Engineer: The target is an Rpn family recombination-promoting nuclease/putative transposase from Oscillatoriales, possibly one domain of it: MNAELSQKDAEIFQKDAQIKQGLLLGIEMGLKFRFGDEAVGILSEISAINDVKLLQEIISQIYQISSTDELRKLYIE

The starting nanobody is: EVQLVESGGGVVQPGGSLRLSCVASRIPVGLNDMAWYRQTPGNQRDWLATIFVLGLTDYADSVKGRFTVSRDNAKNTVYLQMNSLRPEDTALYYCRDLVFDYWGQGTLVTVSS

The predicted pose of the binder on its target:
Amino acid sequence: MNAELSQKDAEIFQKDAQIKQGLLLGIEMGLKFRFGDEAVGILSEISAINDVKLLQEIISQIYQISSTDELRKLYIE
Amino acid sequence: EVQLVESGGGVVQPGGSLRLSCVASRIPVGLNDMAWYRQTPGNQRDWLATIFVLGLTDYADSVKGRFTVSRDNAKNTVYLQMNSLRPEDTALYYCRDLVFDYWGQGTLVTVSS
């Protein structure tokens, strides 16, 4: 493997992890506000997601869904 | 370099209790979701508990009611309080930072008479 490409991949992963940190906090805040303690199970599922674009979609939908089951349809299918 | 160091494992009789510690360096445990796992030889690591940034906690059914995850941000430490221990709880226990995907080295818990 090209060492320069491997270093670039690691830098992208670190930036994505920092973005993930902020998105997960925002998602936790939104879900706790909207659904209280019933959100804990879905938070456990969402915390395992590494795809930043999917997390962005999830956070954008938190205030538009009627239930946590609607949100799960974004990432379980 | 980020490091997670587990401690507190040991040998305990069935029905006993242990408290595991996970001390972090270079990451604040209060800003990331943190989790505990365990592993027996030849098996995958099993998720046990997660503590979320804003204080919610979740547990695997096998440990719910017996194990409690908590953290002390001033000491940058995550804890796993294990009560009512059973022989099947014998395993190597790991903490994990779920955001950066760092793992500790593990601490061994043996439950035997």

Where do they meet?

Analyst: On a mostly helical target surface, where hydrophobic A17, L24, L25, M29, V40, L43 and I46 lie among polar K20, Q21, E28, K32, S44 and S47. Numbering is sequential along each chain, with no antibody scheme. All structures and binding outcomes here are computed, not measured.

Engineer: What does V29→L/V53→S/V99→I do to the nanobody?

Analyst: V29 in CDR1 has no lasting contact, V53 in CDR2 grazes target L25 and E28, and V99 in CDR3 rests on A17 and Q21. The variant is predicted to bind worse, so the starting design remains the incumbent. No reliable pose emerges to show which substitution is responsible.

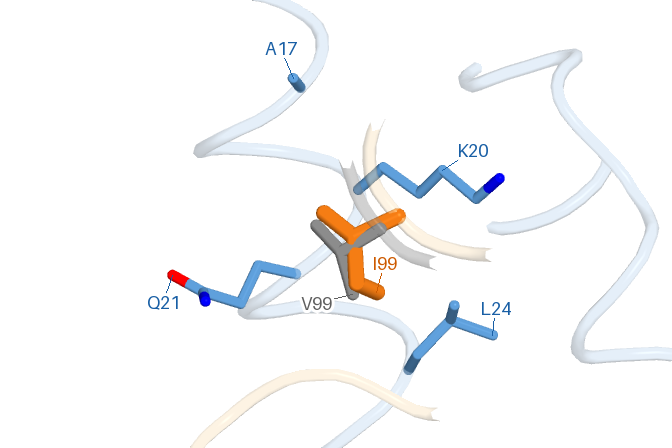
V99→I near target A17, K20, Q21 and L24, with the old side chain gray, the new orange and target residues blue. Only one of the repeated predictions is pictured each time, with dashes for its possible hydrogen bonds; the text goes by what most predictions agree on, which may be fewer bonds.

Engineer: And L98→T/V99→I, both in CDR3?

Analyst: L98 lies against target S47 and hydrogen-bonds to K20 through backbone, while V99 touches A17 and Q21. Computed binding goes up sharply, making this the incumbent. T98 has no stable contact, I99 keeps valine's partners, and binder F52 and F100 gain target S47 and Q14, respectively. The loop may settle better, though neither substitution can be credited alone.

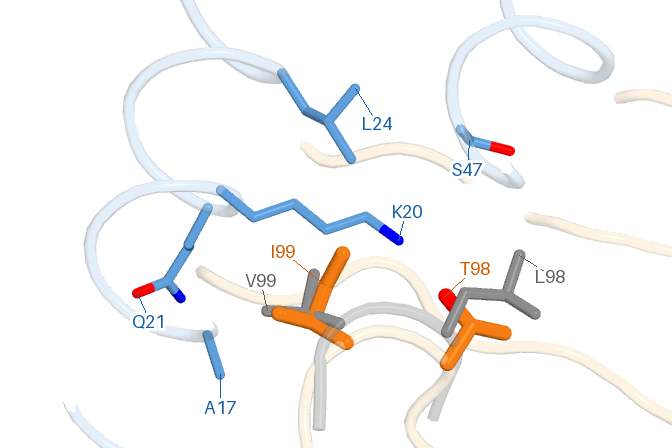
L98→T/V99→I beside target A17, K20, Q21 and S47.

Engineer: What about L31→Y/G55→R?

Analyst: L31 in CDR1 has a backbone hydrogen bond to target Q21, and G55 in CDR2 skims E28. This is a poorer predicted binder. Both contacts persist, but binder F52 loses target S47. The larger side chains seem to add nothing, even with arginine near an acid.

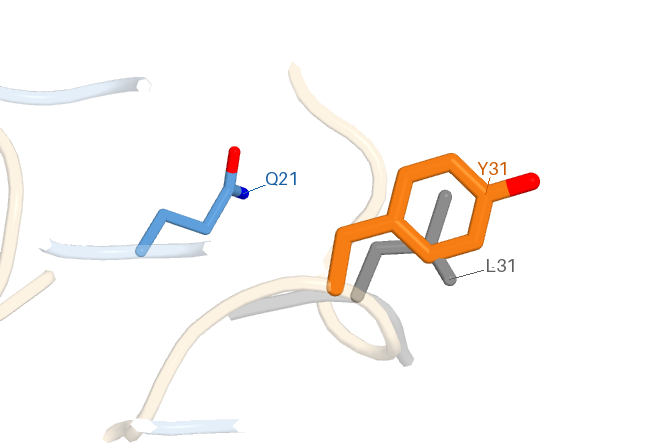
L31→Y beside target Q21.

Engineer: How does L54→R/L56→Y/F100→I fare?

Analyst: In CDR2, L54 covers target L25, E28 and M29, and L56 meets D37 and V40. F100 in CDR3 spans Q14, A17, Q18 and Q21. Computed binding goes down steeply, with no trustworthy pose. Reshaping three packing residues together may spoil the fit.

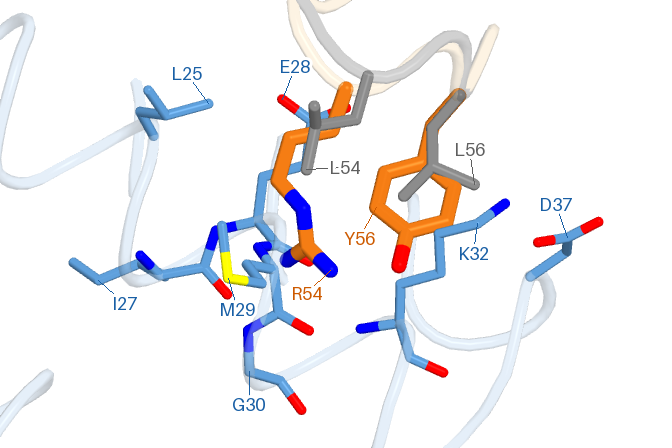
L54→R/L56→Y overlaid on the earlier pose, near target L25, E28, M29 and D37.

Engineer: And T57→R/Y102→D?

Analyst: T57 in CDR2 brushes target V40, and Y102 in CDR3 hydrogen-bonds to Q14. The variant is predicted to bind much worse, and its placement is uncertain. Putting a charge near hydrophobic V40 could be costly, as could removing the tyrosine.

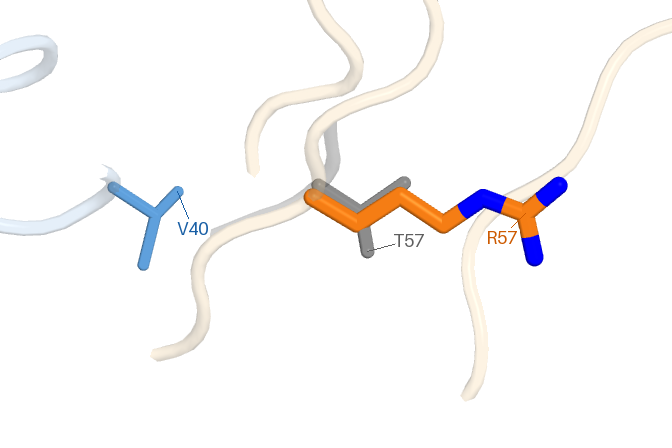
T57→R beside target V40.

Engineer: What happens with L54→Y/D101→Y?

Analyst: L54 sits against target L25, E28 and M29, while D101 in CDR3 hardly reaches F13. The result is a far poorer predicted binder without a dependable pose. Tyrosine may be too bulky for leucine's place, although either substitution could be responsible.

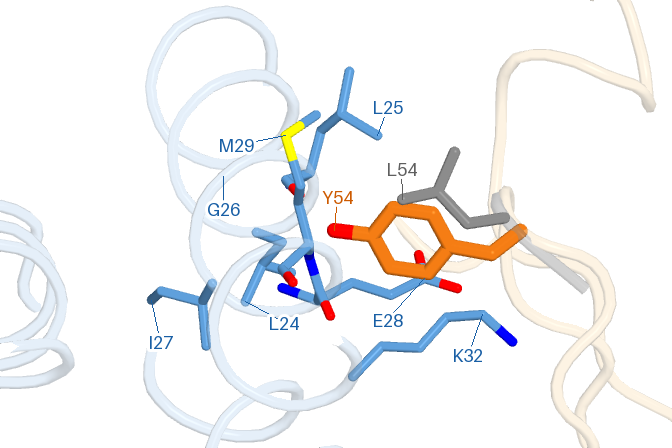
L54→Y overlaid on the earlier pose, among target L25, E28, M29 and K32.

Engineer: And L54→G/Y102→M?

Analyst: Besides its packing, L54 has a backbone hydrogen bond to target E28, and Y102 bonds to Q14. Computed binding drops a long way, leaving no reliable arrangement. Glycine removes hydrophobic surface and loosens the loop, and methionine lacks tyrosine's hydroxyl, so both may contribute.

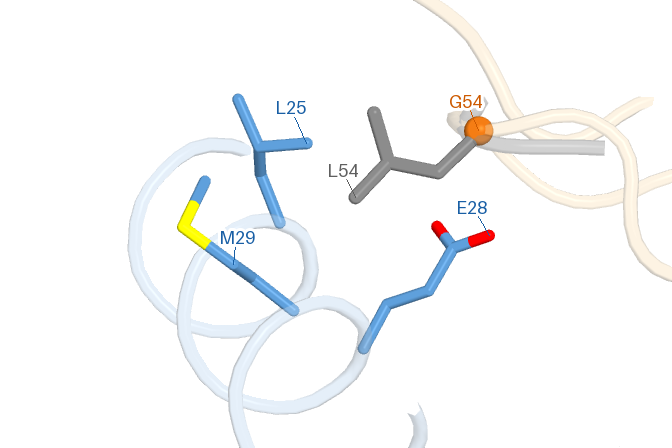
L54→G overlaid on the earlier pose, near target L25, E28 and M29.

Engineer: What of F100→Q/D101→Y?

Analyst: F100 lies along the target from Q14 to Q21, and D101 just reaches F13. This pair is predicted to bind far worse, with its contacts unresolved. Polar glutamine may replace the ring poorly, but D101→Y also appears in an earlier losing variant.

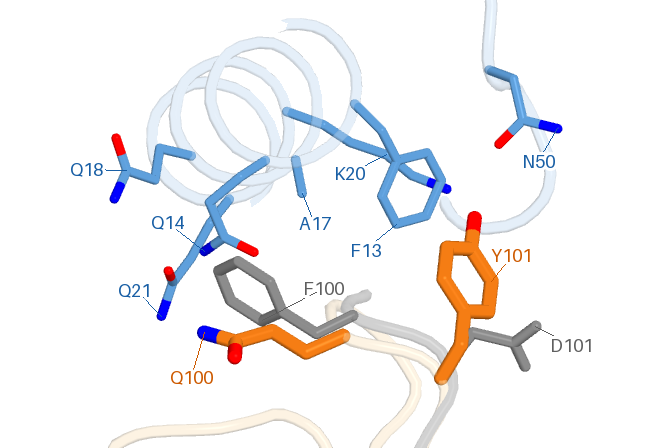
F100→Q/D101→Y near target F13, Q14, A17, Q18 and Q21.

Engineer: How about L54→H/F100→L/Y102→R?

Analyst: L54 touches the target patch around M29, F100 the one around A17, and Y102 bonds to Q14. Computed binding falls heavily, and no convincing pose appears. Disturbing CDR2 and CDR3 together probably removes too much support.

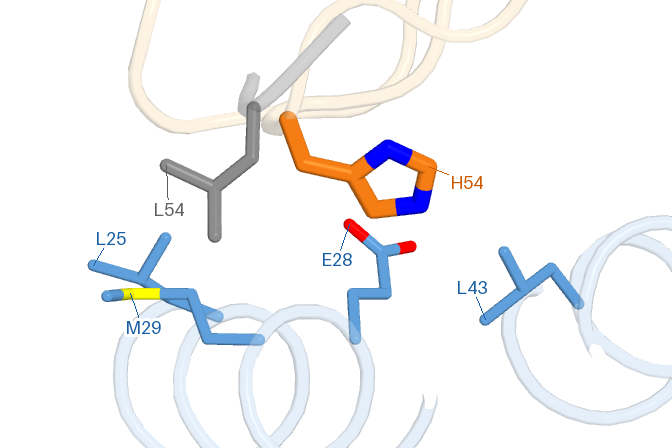
L54→H among target L25, E28, M29 and L43.

Engineer: What does N32→S/D33→W do in CDR1?

Analyst: N32 hydrogen-bonds to target Q21, and D33 sits near the similarly negative E28. Computed binding is essentially unchanged, so L98→T/V99→I remains the incumbent. W33 contacts target L24, E28, L43 and S47 and hydrogen-bonds to E28, while binder L54 gains K32. However, binder positions 31 and 32 lose their bonds to Q21, and F52 leaves E28 and S47. The gains and losses plausibly cancel.

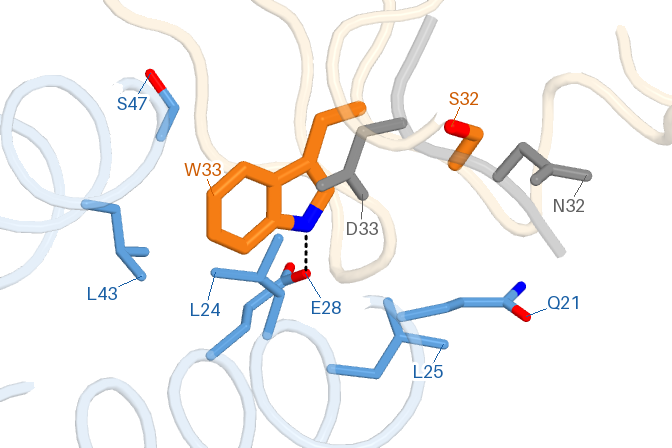
N32→S/D33→W near target Q21, L24, E28, L43 and S47.

Engineer: And N32→F/D58→E?

Analyst: N32 bonds to target Q21, while D58 in CDR2 rests on V40 and hydrogen-bonds to S44. This is a much poorer predicted binder, with no settled pose. Phenylalanine's side chain cannot hydrogen-bond like asparagine's, and the longer glutamate may overshoot S44.

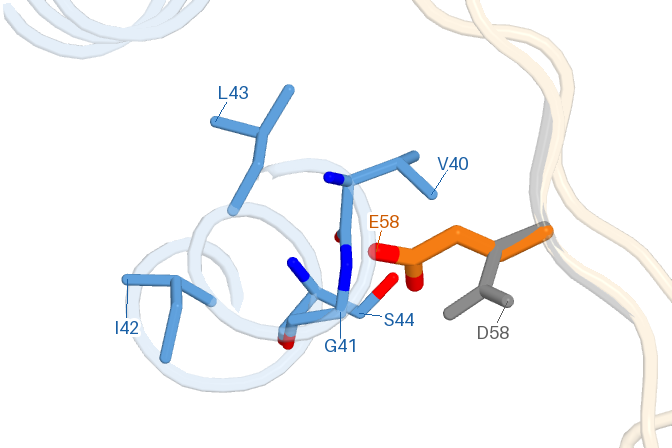
D58→E overlaid on the earlier pose, beside target V40 and S44.

Engineer: What about N32→S/D33→W/T57→V?

Analyst: N32 bonds to target Q21, D33 faces E28, and T57 grazes V40. The variant is predicted to bind better and becomes the incumbent. S32 loses its bond, while W33 again covers L24, L43 and S47 and bonds to E28. Binder I99 gains L24, L54 trades L25 for K32, and F52 leaves E28 and S47. Since the CDR1 pair alone is neutral, T57→V makes the difference in this background. Valine still only grazes V40, so its effect may be indirect, through loop shape.

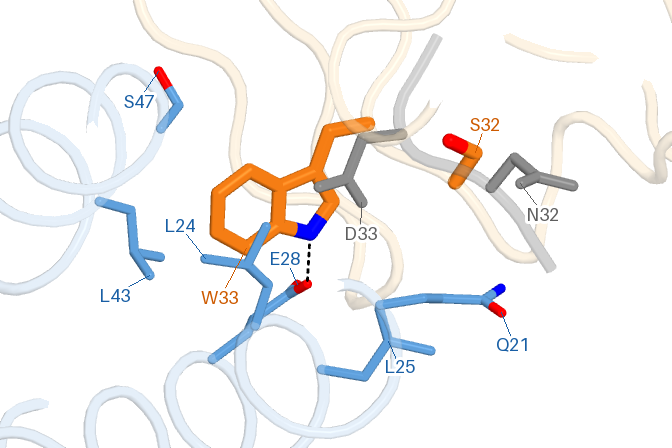
N32→S/D33→W among target Q21, L24, L25, E28 and L43.

Engineer: How does V53→S/I99→M compare?

Analyst: V53 now touches target L25 and has a backbone hydrogen bond to E28, and I99 meets Q21 and L24. Computed binding goes up, and both substitutions carry forward. S53 keeps the backbone bond. M99 spans Q21, L24 and L25 and adds a backbone bond to K20. Flexible methionine may reach further across the hydrophobic patch than branched isoleucine, though its effect is not isolated.

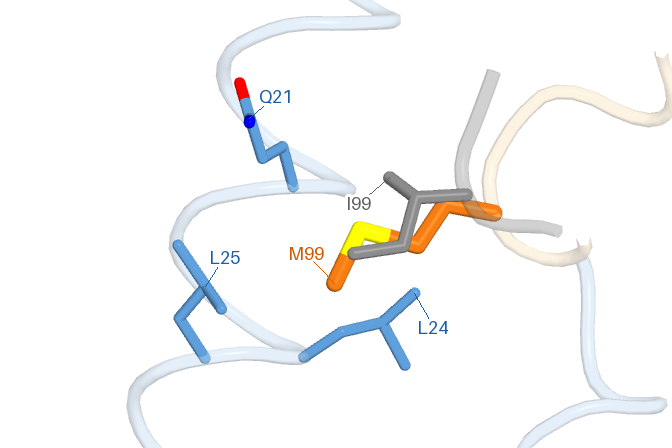
I99→M beside target Q21, L24 and L25.

Engineer: And S53→T/L54→K?

Analyst: Both old residues have backbone bonds to target E28, and L54 lies against E28, M29 and K32. The variant is predicted to bind worse. T53 adds L25 and another hydrogen bond to E28, while K54 exchanges packing against K32 for a backbone bond. Lysine's charge near K32 may outweigh those gains, but the contacts alone do not explain the decline.

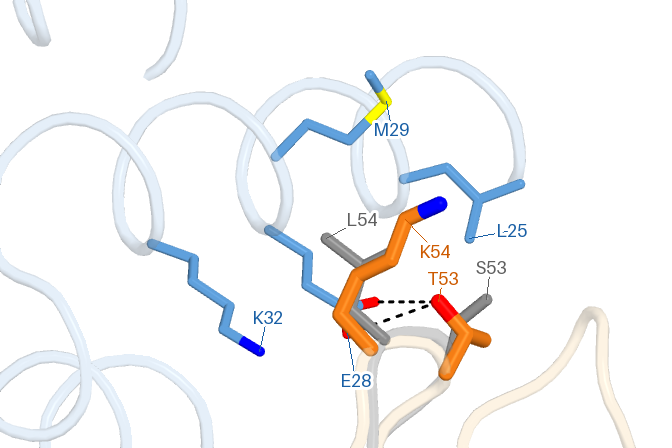
S53→T/L54→K near target L25, E28, M29 and K32.

Engineer: What comes of W33→R/L54→F?

Analyst: W33 covers target L24, E28, L43, I46 and S47, and L54 meets E28, M29 and K32. Computed binding goes down greatly, with no credible pose. Arginine could pair with E28 but probably cannot replace tryptophan's broad hydrophobic face, and phenylalanine may crowd leucine's site.

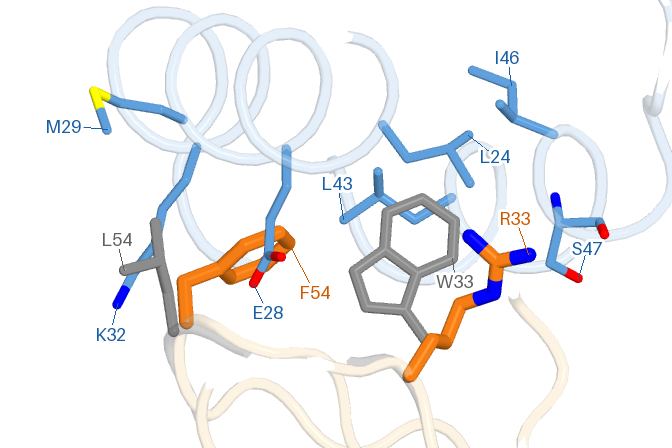
W33→R/L54→F overlaid on the earlier pose, near target L24, E28, M29 and L43.

Engineer: And S53→F/M99→I?

Analyst: S53 has its backbone bond to target E28, while M99 bonds to K20 and covers Q21, L24 and L25. This is a far poorer predicted binder. F53 keeps its bond and lies against L25 and E28, but I99 loses K20 and L25, and binder W33 loses its packing against E28. The new ring may disturb W33 while isoleucine falls short.

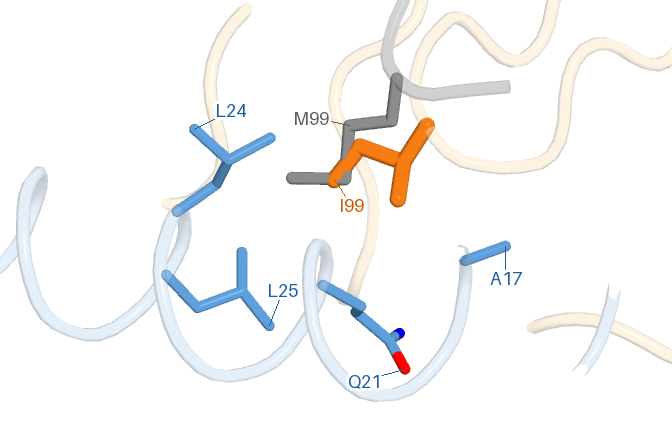
M99→I near target A17, Q21, L24 and L25.

Engineer: Which design is best overall?

Analyst: The one carrying N32→S/D33→W/V53→S/T57→V/L98→T/V99→M. It is predicted to bind far better than the start, with a confidently modelled interface.

Its sequence is: EVQLVESGGGVVQPGGSLRLSCVASRIPVGLSWMAWYRQTPGNQRDWLATIFSLGLVDYADSVKGRFTVSRDNAKNTVYLQMNSLRPEDTALYYCRDTMFDYWGQGTLVTVSS

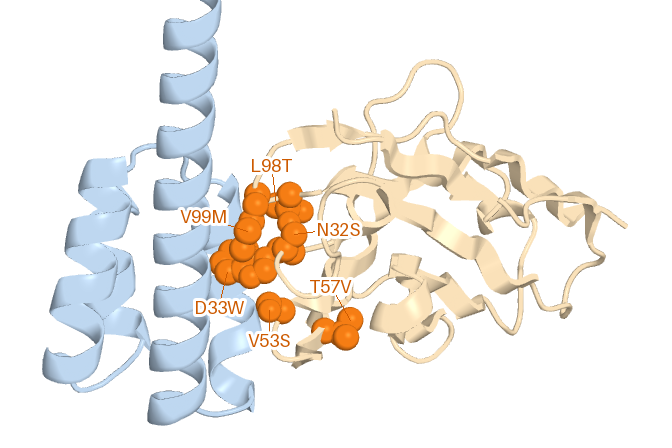
The final complex, with the target pale blue, the binder pale orange and side chains differing from the start as orange spheres.

Engineer: So what does this target want from a binder?

Analyst: The predictions favor hydrophobic coverage of its helices, supported by hydrogen bonds. Binder W33 bridges target L24 and L43 while bonding to E28, and flexible M99 reaches L24 and L25. Aromatic F52 and F100 cover the patches around target L43 and A17, while aliphatic L54 and L56 meet M29 and V40. Short, acidic D58 bonds to target S44, and backbone bonds engage K20, Q21 and E28. Small residues at binder positions 53 and 98 accompany the gains, and valine at 57 helps alongside S32 and W33.

The predictions disfavor every tested replacement of binder L54, F100 or Y102, as well as arginine at 33 or 57 and tyrosine at 101. Those substitutions always come with others, so each warning is an inference.